# Exploring a minibinder's interface with an HPt domain

Our target was an HPt domain-containing protein from a Burkholderiaceae bacterium: MSVLNTRRLDDLSKINPLLLEESLNAWIEQIKRLSQQIKATTATGELAQTYEALHSLLGVSSSAGAVALPQFIKTHVYPAVELGYWPEQAQWLENIESLSTSTVEAIKDYLSKSLPA

We began with this 88-residue minibinder: MSEEEREERAEELAELEEALNYALDTAERALRRPNVDVEIVLRFLSRLERKIARSDLSPEVKERLLRRVERLKRRARRVEREQAAAAQ

Predicted complex (target, then binder):
């Protein structure tokens, strides 16, 4: 599964590349913060805050063009929560952290290679 | 349509099918939990049924997934009856 869809980012860069650069940098910081918040609030059992952070992470990463991370949230976390339980395996937290890291790295790579000026 | 676009579309459809199978697996696991809320599971399955029907998946894949939805709905109704009997 692709981590980042650059076609949408390429289209946006044609409209306003400076705004896109600023937005991508802001989204990188939000993704990092939200990933850390999800880990922390899950560890403390503050699961309503975990849900809110997951929803925000889905929205921010989707805005940045992420594919794998929002898809994972929608397909591997939300179904269980909607059905009244959290996934029992700690692996979903590891997957969120890994996908968040991969997403940030893909966005940084895009910034360095596709928005040089 | 380019070869790259065909490959990307095929990947998107495969990912959708995987996501639908995972959602069905999740509903099945929910039905094994004590005190599951069967009405929530049935509503979830109905939403999934509509998503499958409206998708661009092949008719063969849709039929397979929809048959699984129907099996899970029947299981959900059985669980509901068992819960009602136990509450008496």
């Amino acid at each position: 599964m692709s981590v980042l869809n650059t076609r949408r980012l390429d289209d946006l860069s044609k409209i306003n590349p400076l705004l896109l650069e600023e937005s991508l940098n802001a989204w990188i910081e939000q993704i990092k913060r939200l990933s850390q918040q999800i880990k922390a609030t899950t560890a403390t059992g503050e699961l309503a805050q975990t849900y809110e952070a997951l929803h925000s992470l889905l929205g921010v990463s989707s805005s940045a063009g992420a594919v794998a991370l929002p898809q994972f949230i929608k397909t591997h976390v939300y179904p269980a929560v909607e059905l009244g339980y959290w996934p029992e395996q700690a692996q979903w937290l590891e997957n969120i952290e890994s996908l968040s890291t991969s997403t940030v790295e893909a966005i940084k790579d895009y910034l360095s290679k596709s928005l040089p000026a | 349509m380019s070869e790259e676009e065909r490959e990307e579309r095929a990947e998107e459809l495969a990912e959708l099918e995987e996501a639908l199978n995972y959602a069905l697996d999740t509903a099945e696991r929910a039905l094994r939990r004590p005190n599951v809320d069967v009405e929530i599971v049935l509503r979830f399955l109905s939403r999934l049924e509509r998503k499958i029907a409206r998708s661009d998946l092949s008719p063969e894949v849709k039929e397979r997934l929809l048959r699984r939805v129907e099996r899970l709905k029947r299981r959900a109704r059985r669980v509901e009856r068992e819960q009602a009997a136990a509450a008496q």

Let's look at the site. The target offered a helical surface where nonpolar P79, A80 and L83 lay beside T75, H76 and acidic E82, with Y85 in the adjoining loop. The binder met it with its first two helices and the loop between them.

A script chose mutations, and each candidate was built on the current lead and compared with it. All structures and outcomes here were computed, so take them as plausible predictions that no experiment has checked.

## T26I

T26I, in the binder's first helix, ranked far worse. Threonine had nestled against target P79, A80, L83 and Y85, its backbone hydrogen-bonded to Y85. Isoleucine is larger and lacks the hydroxyl, but the candidate could not be placed reliably, leaving the cause unclear.

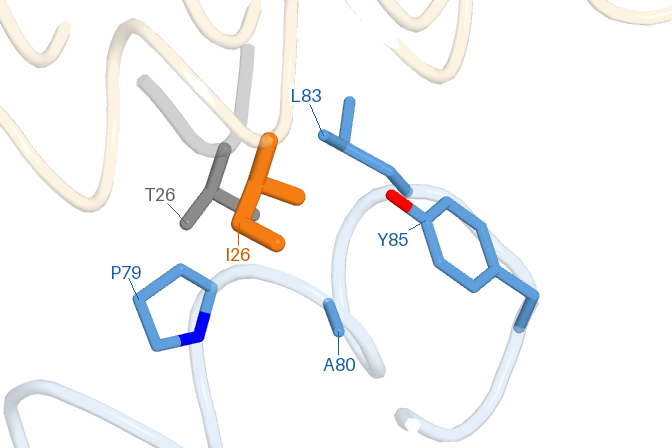
T26I, with the old side chain gray, the new one orange, and target P79, A80, L83 and Y85 blue. In every panel, a dashed line is a polar contact in that particular model; a bond that most other predictions lack is treated as absent in the text.

## E8D/Y22L

E8D/Y22L, both in helix 1, came out about level and was set aside. The shorter aspartate preserved the salt bridge to target R7. Leucine only grazed target T75 and H76, where tyrosine had packed, and binder E15 lost contact with target M1, at little apparent net cost.

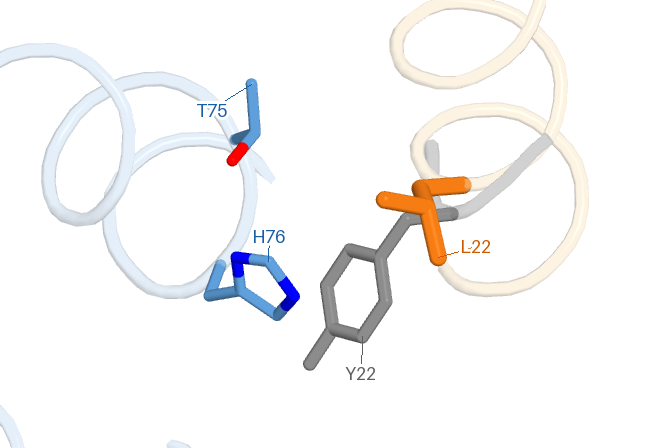
Y22L beside target T75 and H76.

## R33Y/V41M/F44R

R33Y/V41M/F44R was computed to be highly unfavorable, with no dependable binding geometry. Loop residue R33 had touched target Y85 and paired with E88. In helix 2, V41 had met target L83, while F44 covered P79, E82 and L83. Putting a charge on that largely nonpolar patch may have hurt, though no mutation was tested alone.

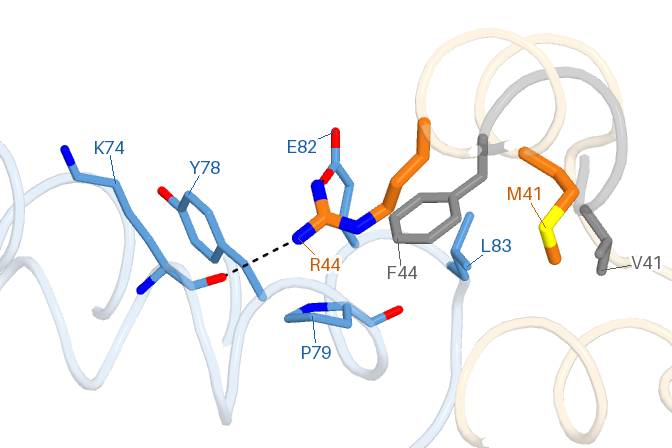
F44R and V41M near target P79, E82 and L83.

## T26W/R29L/A30M

In helix 1, T26W/R29L/A30M came out far behind in the prediction, and its placement was uncertain. R29 had only brushed target Y85, but small T26 and A30 had sat against both L83 and Y85. Perhaps the bulkier replacements lacked room.

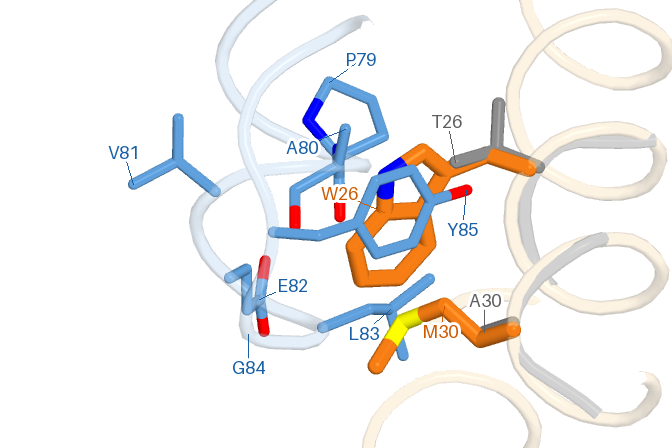
T26W and A30M laid onto the earlier pose, near target P79, A80, L83 and Y85.

## Y22I

Y22I ranked better and became the current lead. Like tyrosine, isoleucine rested against target T75 and H76. Since the partners were unchanged, we can only infer that a compact, branched hydrocarbon suited them better than the aromatic ring.

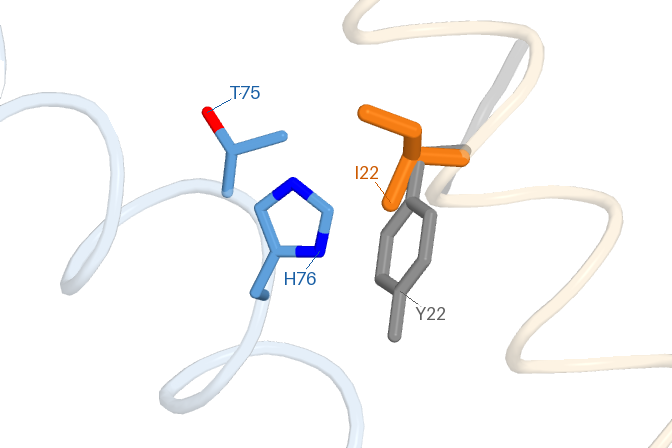
Y22I beside target T75 and H76.

## E15S/A30Q

E15S/A30Q was far inferior by the score and yielded no convincing complex. Along helix 1, E15 had leaned on target M1, and A30 on target L83 and Y85. Serine may have been too short, or glutamine too large and polar.

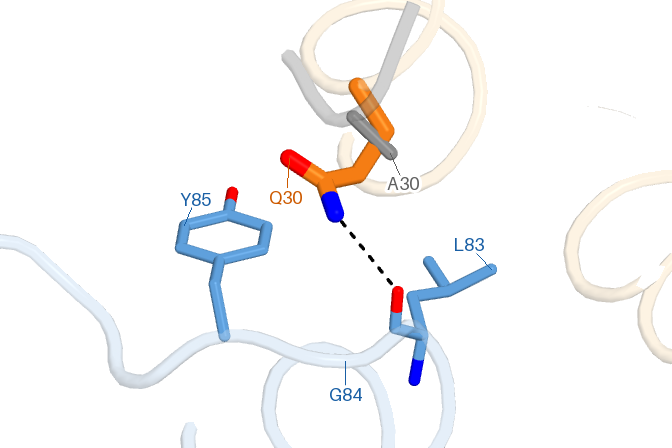
A30Q near target L83, G84 and Y85.

## E15I/A19L/I22L

The prediction put E15I/A19L/I22L far behind, without settling on a position for the binder. In the current lead, E15 met target M1, A19 skimmed Q71 and T75, and I22 lay against T75 and H76. The added hydrophobic bulk may have been the wrong shape for this surface.

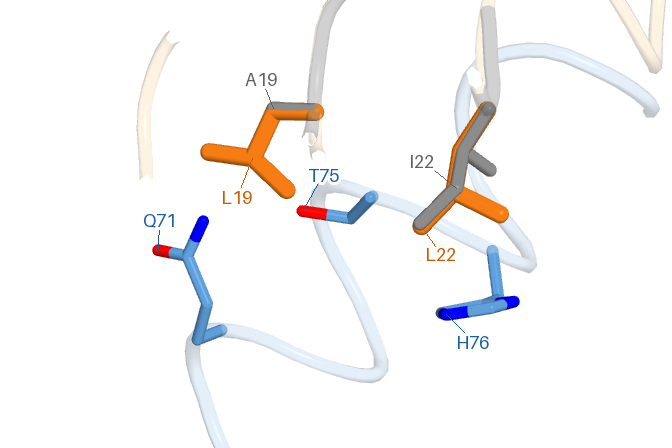
A19L and I22L laid onto the earlier pose, beside target Q71, T75 and H76.

## I22T/L42F

I22T/L42F ranked worse. The smaller, more polar threonine held on to target T75 but lost H76. Position 42, in helix 2, made no consistent target contact with either side chain. Lost packing is a plausible explanation, although phenylalanine could also have disturbed the binder itself.

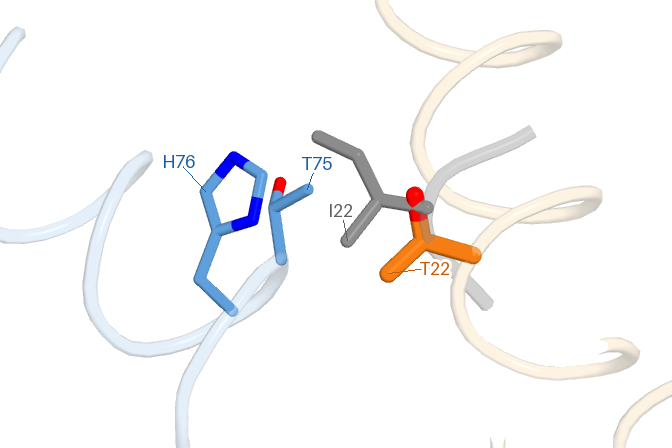
I22T beside target T75 and H76.

## A19S/I40V

A19S/I40V was computed to be roughly neutral and was not kept. Serine, like alanine, barely reached target Q71 and T75. In helix 2, valine maintained isoleucine's contact with target L83, suggesting that a slightly smaller hydrocarbon sufficed.

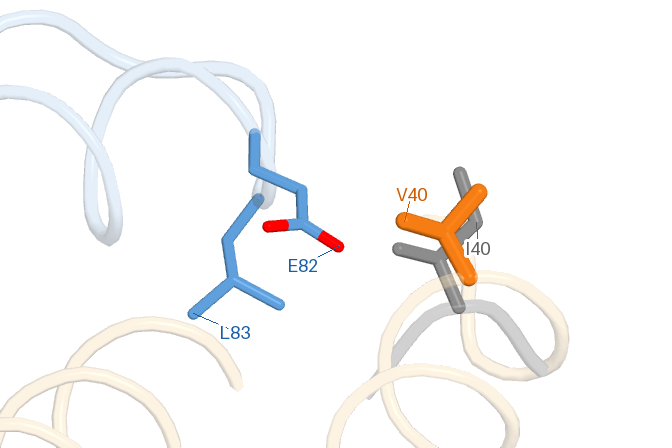
I40V near target E82 and L83.

## A23K/A27T

A23K/A27T, in helix 1, came out ahead and joined Y22I in the current lead. Where A23 had made no lasting contact, lysine reached target P79, plausibly laying its hydrocarbon stem against the proline ring. Position 27 touched target L83 only lightly, before and after. The new contact may explain the gain, but neither mutation was isolated.

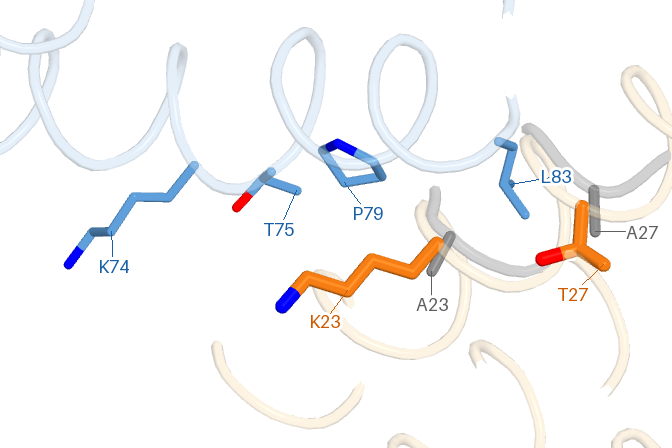
A23K and A27T with target K74, T75, P79 and L83.

## R29I/I40W

By the score, R29I/I40W was far inferior, and no reliable arrangement emerged. R29 had been at the fringe of target Y85, while I40 sat against target L83. Tryptophan may have overfilled a space that accommodated isoleucine or valine.

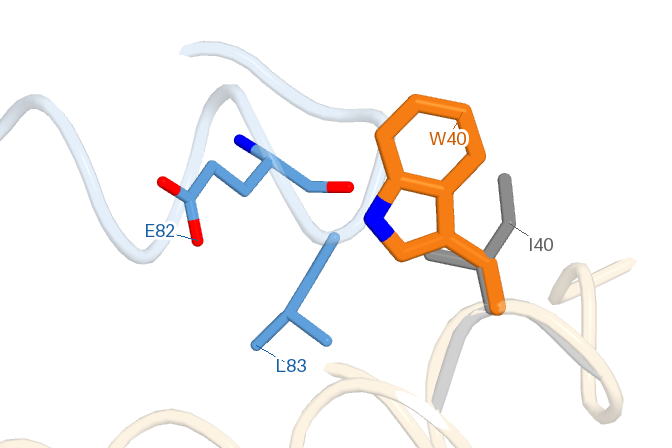
I40W laid onto the earlier pose, near target E82 and L83.

## A19L/I22K/A30E

A19L/I22K/A30E ranked far worse and could not be positioned with confidence. It added bulk near target Q71 and T75, and put charges where I22 had met target T75 and H76 and where A30 had met L83 and Y85. Shielding charges from water is costly, which may have contributed.

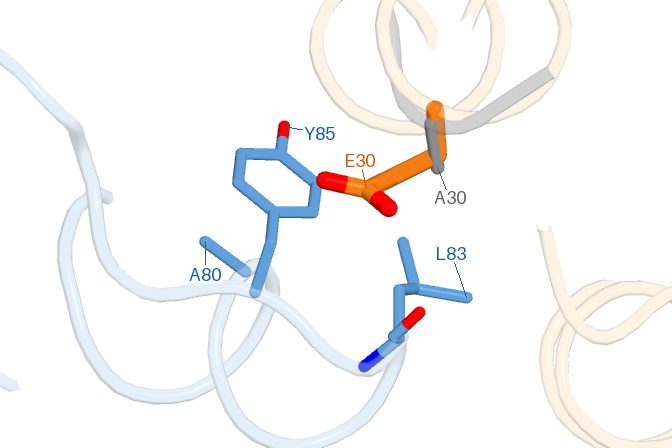
A30E laid onto the earlier pose, near target A80, L83 and Y85.

## R29F

R29F left the ranking essentially unchanged, so arginine stayed. Phenylalanine settled against target Y85, which arginine had scarcely touched. Notice that a closer contact, even between aromatic residues, did not guarantee a predicted gain.

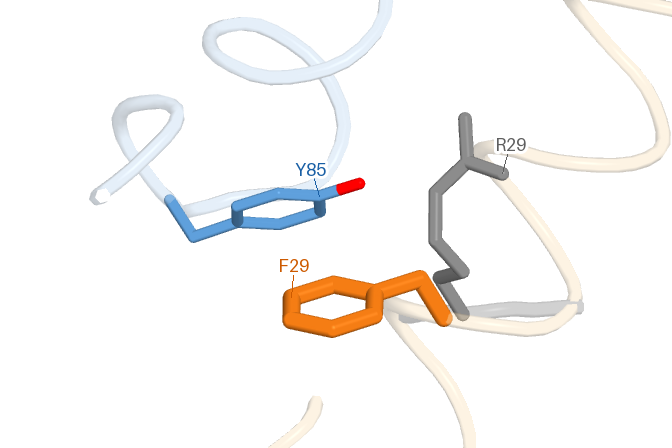
R29F beside target Y85.

## K23W/R29G

K23W/R29G was computed to be strongly unfavorable. Tryptophan retained the contact with target P79, added packing on T75 and hydrogen-bonded to that residue's backbone. Binder T26 regained a contact with target L83 that had lapsed in the current lead, and position 29 still skimmed target Y85. These contacts don't explain the loss; glycine's flexibility might have weakened helix 1.

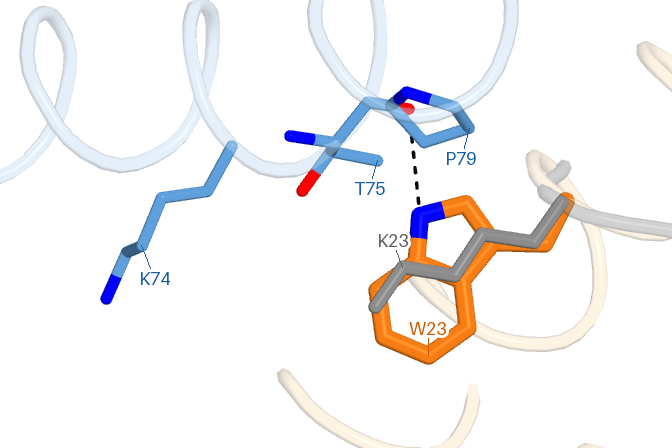
K23W near target K74, T75 and P79.

## T26V/R47H

T26V/R47H came out far behind. Valine, similar in shape to threonine, preserved the packing on target P79, A80 and Y85 and the backbone hydrogen bond to Y85. In helix 2, however, histidine lost arginine's salt bridge to target E82 and found no stable partner. Being shorter and mostly uncharged, it is the likelier cause, though valine cannot be excluded.

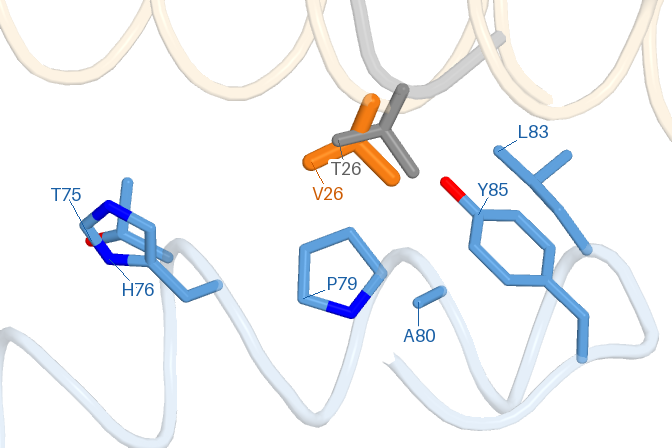
T26V among target P79, A80, L83 and Y85.

## I22L/A30G

I22L/A30G was much inferior by the score, with no trustworthy pose. Leucine changed the branching that had faced target T75 and H76, while glycine removed the methyl group that had met target L83 and Y85. Either could have unsettled the interface.

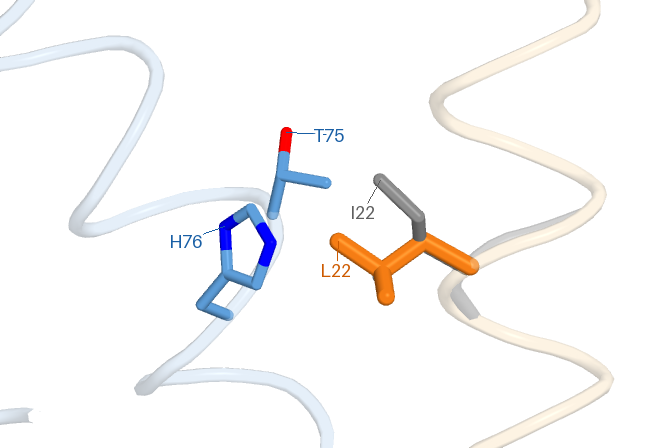
I22L laid onto the earlier pose, beside target T75 and H76.

## N21D/T26I/A30G

N21D/T26I/A30G was superior by the score and became the current lead. Isoleucine kept threonine's contacts with target P79, A80 and Y85, including the backbone hydrogen bond, and also reached H76. Glycine gave up alanine's packing and merely grazed target Y85, while binder V41 lost target L83. Position 21, in helix 1, had no steady target partner either way.

Remember that T26I had fared badly on the starting design, as had A30G alongside I22L. Perhaps glycine made room for isoleucine, or the mutations already adopted changed its surroundings. The gain belongs to the combination.

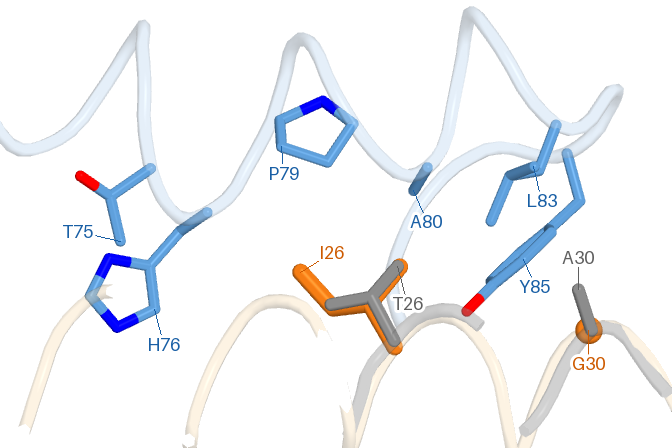
T26I and A30G with target H76, P79, A80, L83 and Y85.

## N21D/Y22I/A23K/T26I/A27T/A30G

That candidate was the best overall, ranking far better than the start, with a confidently predicted interface. Its sequence was: MSEEEREERAEELAELEEALDIKLDITERGLRRPNVDVEIVLRFLSRLERKIARSDLSPEVKERLLRRVERLKRRARRVEREQAAAAQ

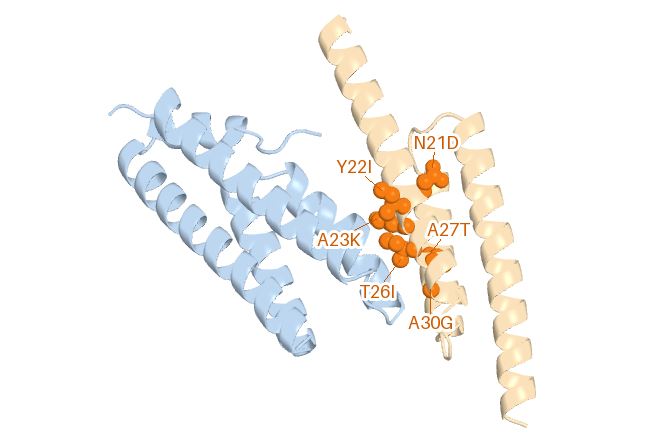
The final complex, with the target pale blue, the binder pale orange and side chains that differ from the start as orange spheres.

So what did this target want? In helix 1, the predictions favored isoleucine at 22 against target T75 and H76. They also favored lysine at 23 together with threonine at 27, which finally rested on target P79 and L83, respectively. Position 26 carried the center, with a branched side chain on target P79, A80 and Y85 and a backbone hydrogen bond to Y85. Isoleucine there was favored only in a combination that included glycine at 30.

From helix 2, the favored designs kept hydrophobic I40 and F44 over target L83, with F44 extending to P79 and E82, and positive R47 paired with target E82. At the edges, binder E15 and R33 met target M1 and Y85.

The predictions argued against bulk or charge at binder position 30, tryptophan at 23, 26 or 40, leucine at 19, polar residues at 22, and giving up F44 or R47. Those warnings all came from combined mutations, so treat each as an inference. Overall, the predictions favored side chains that fitted their neighbors over simply adding bulk or contacts.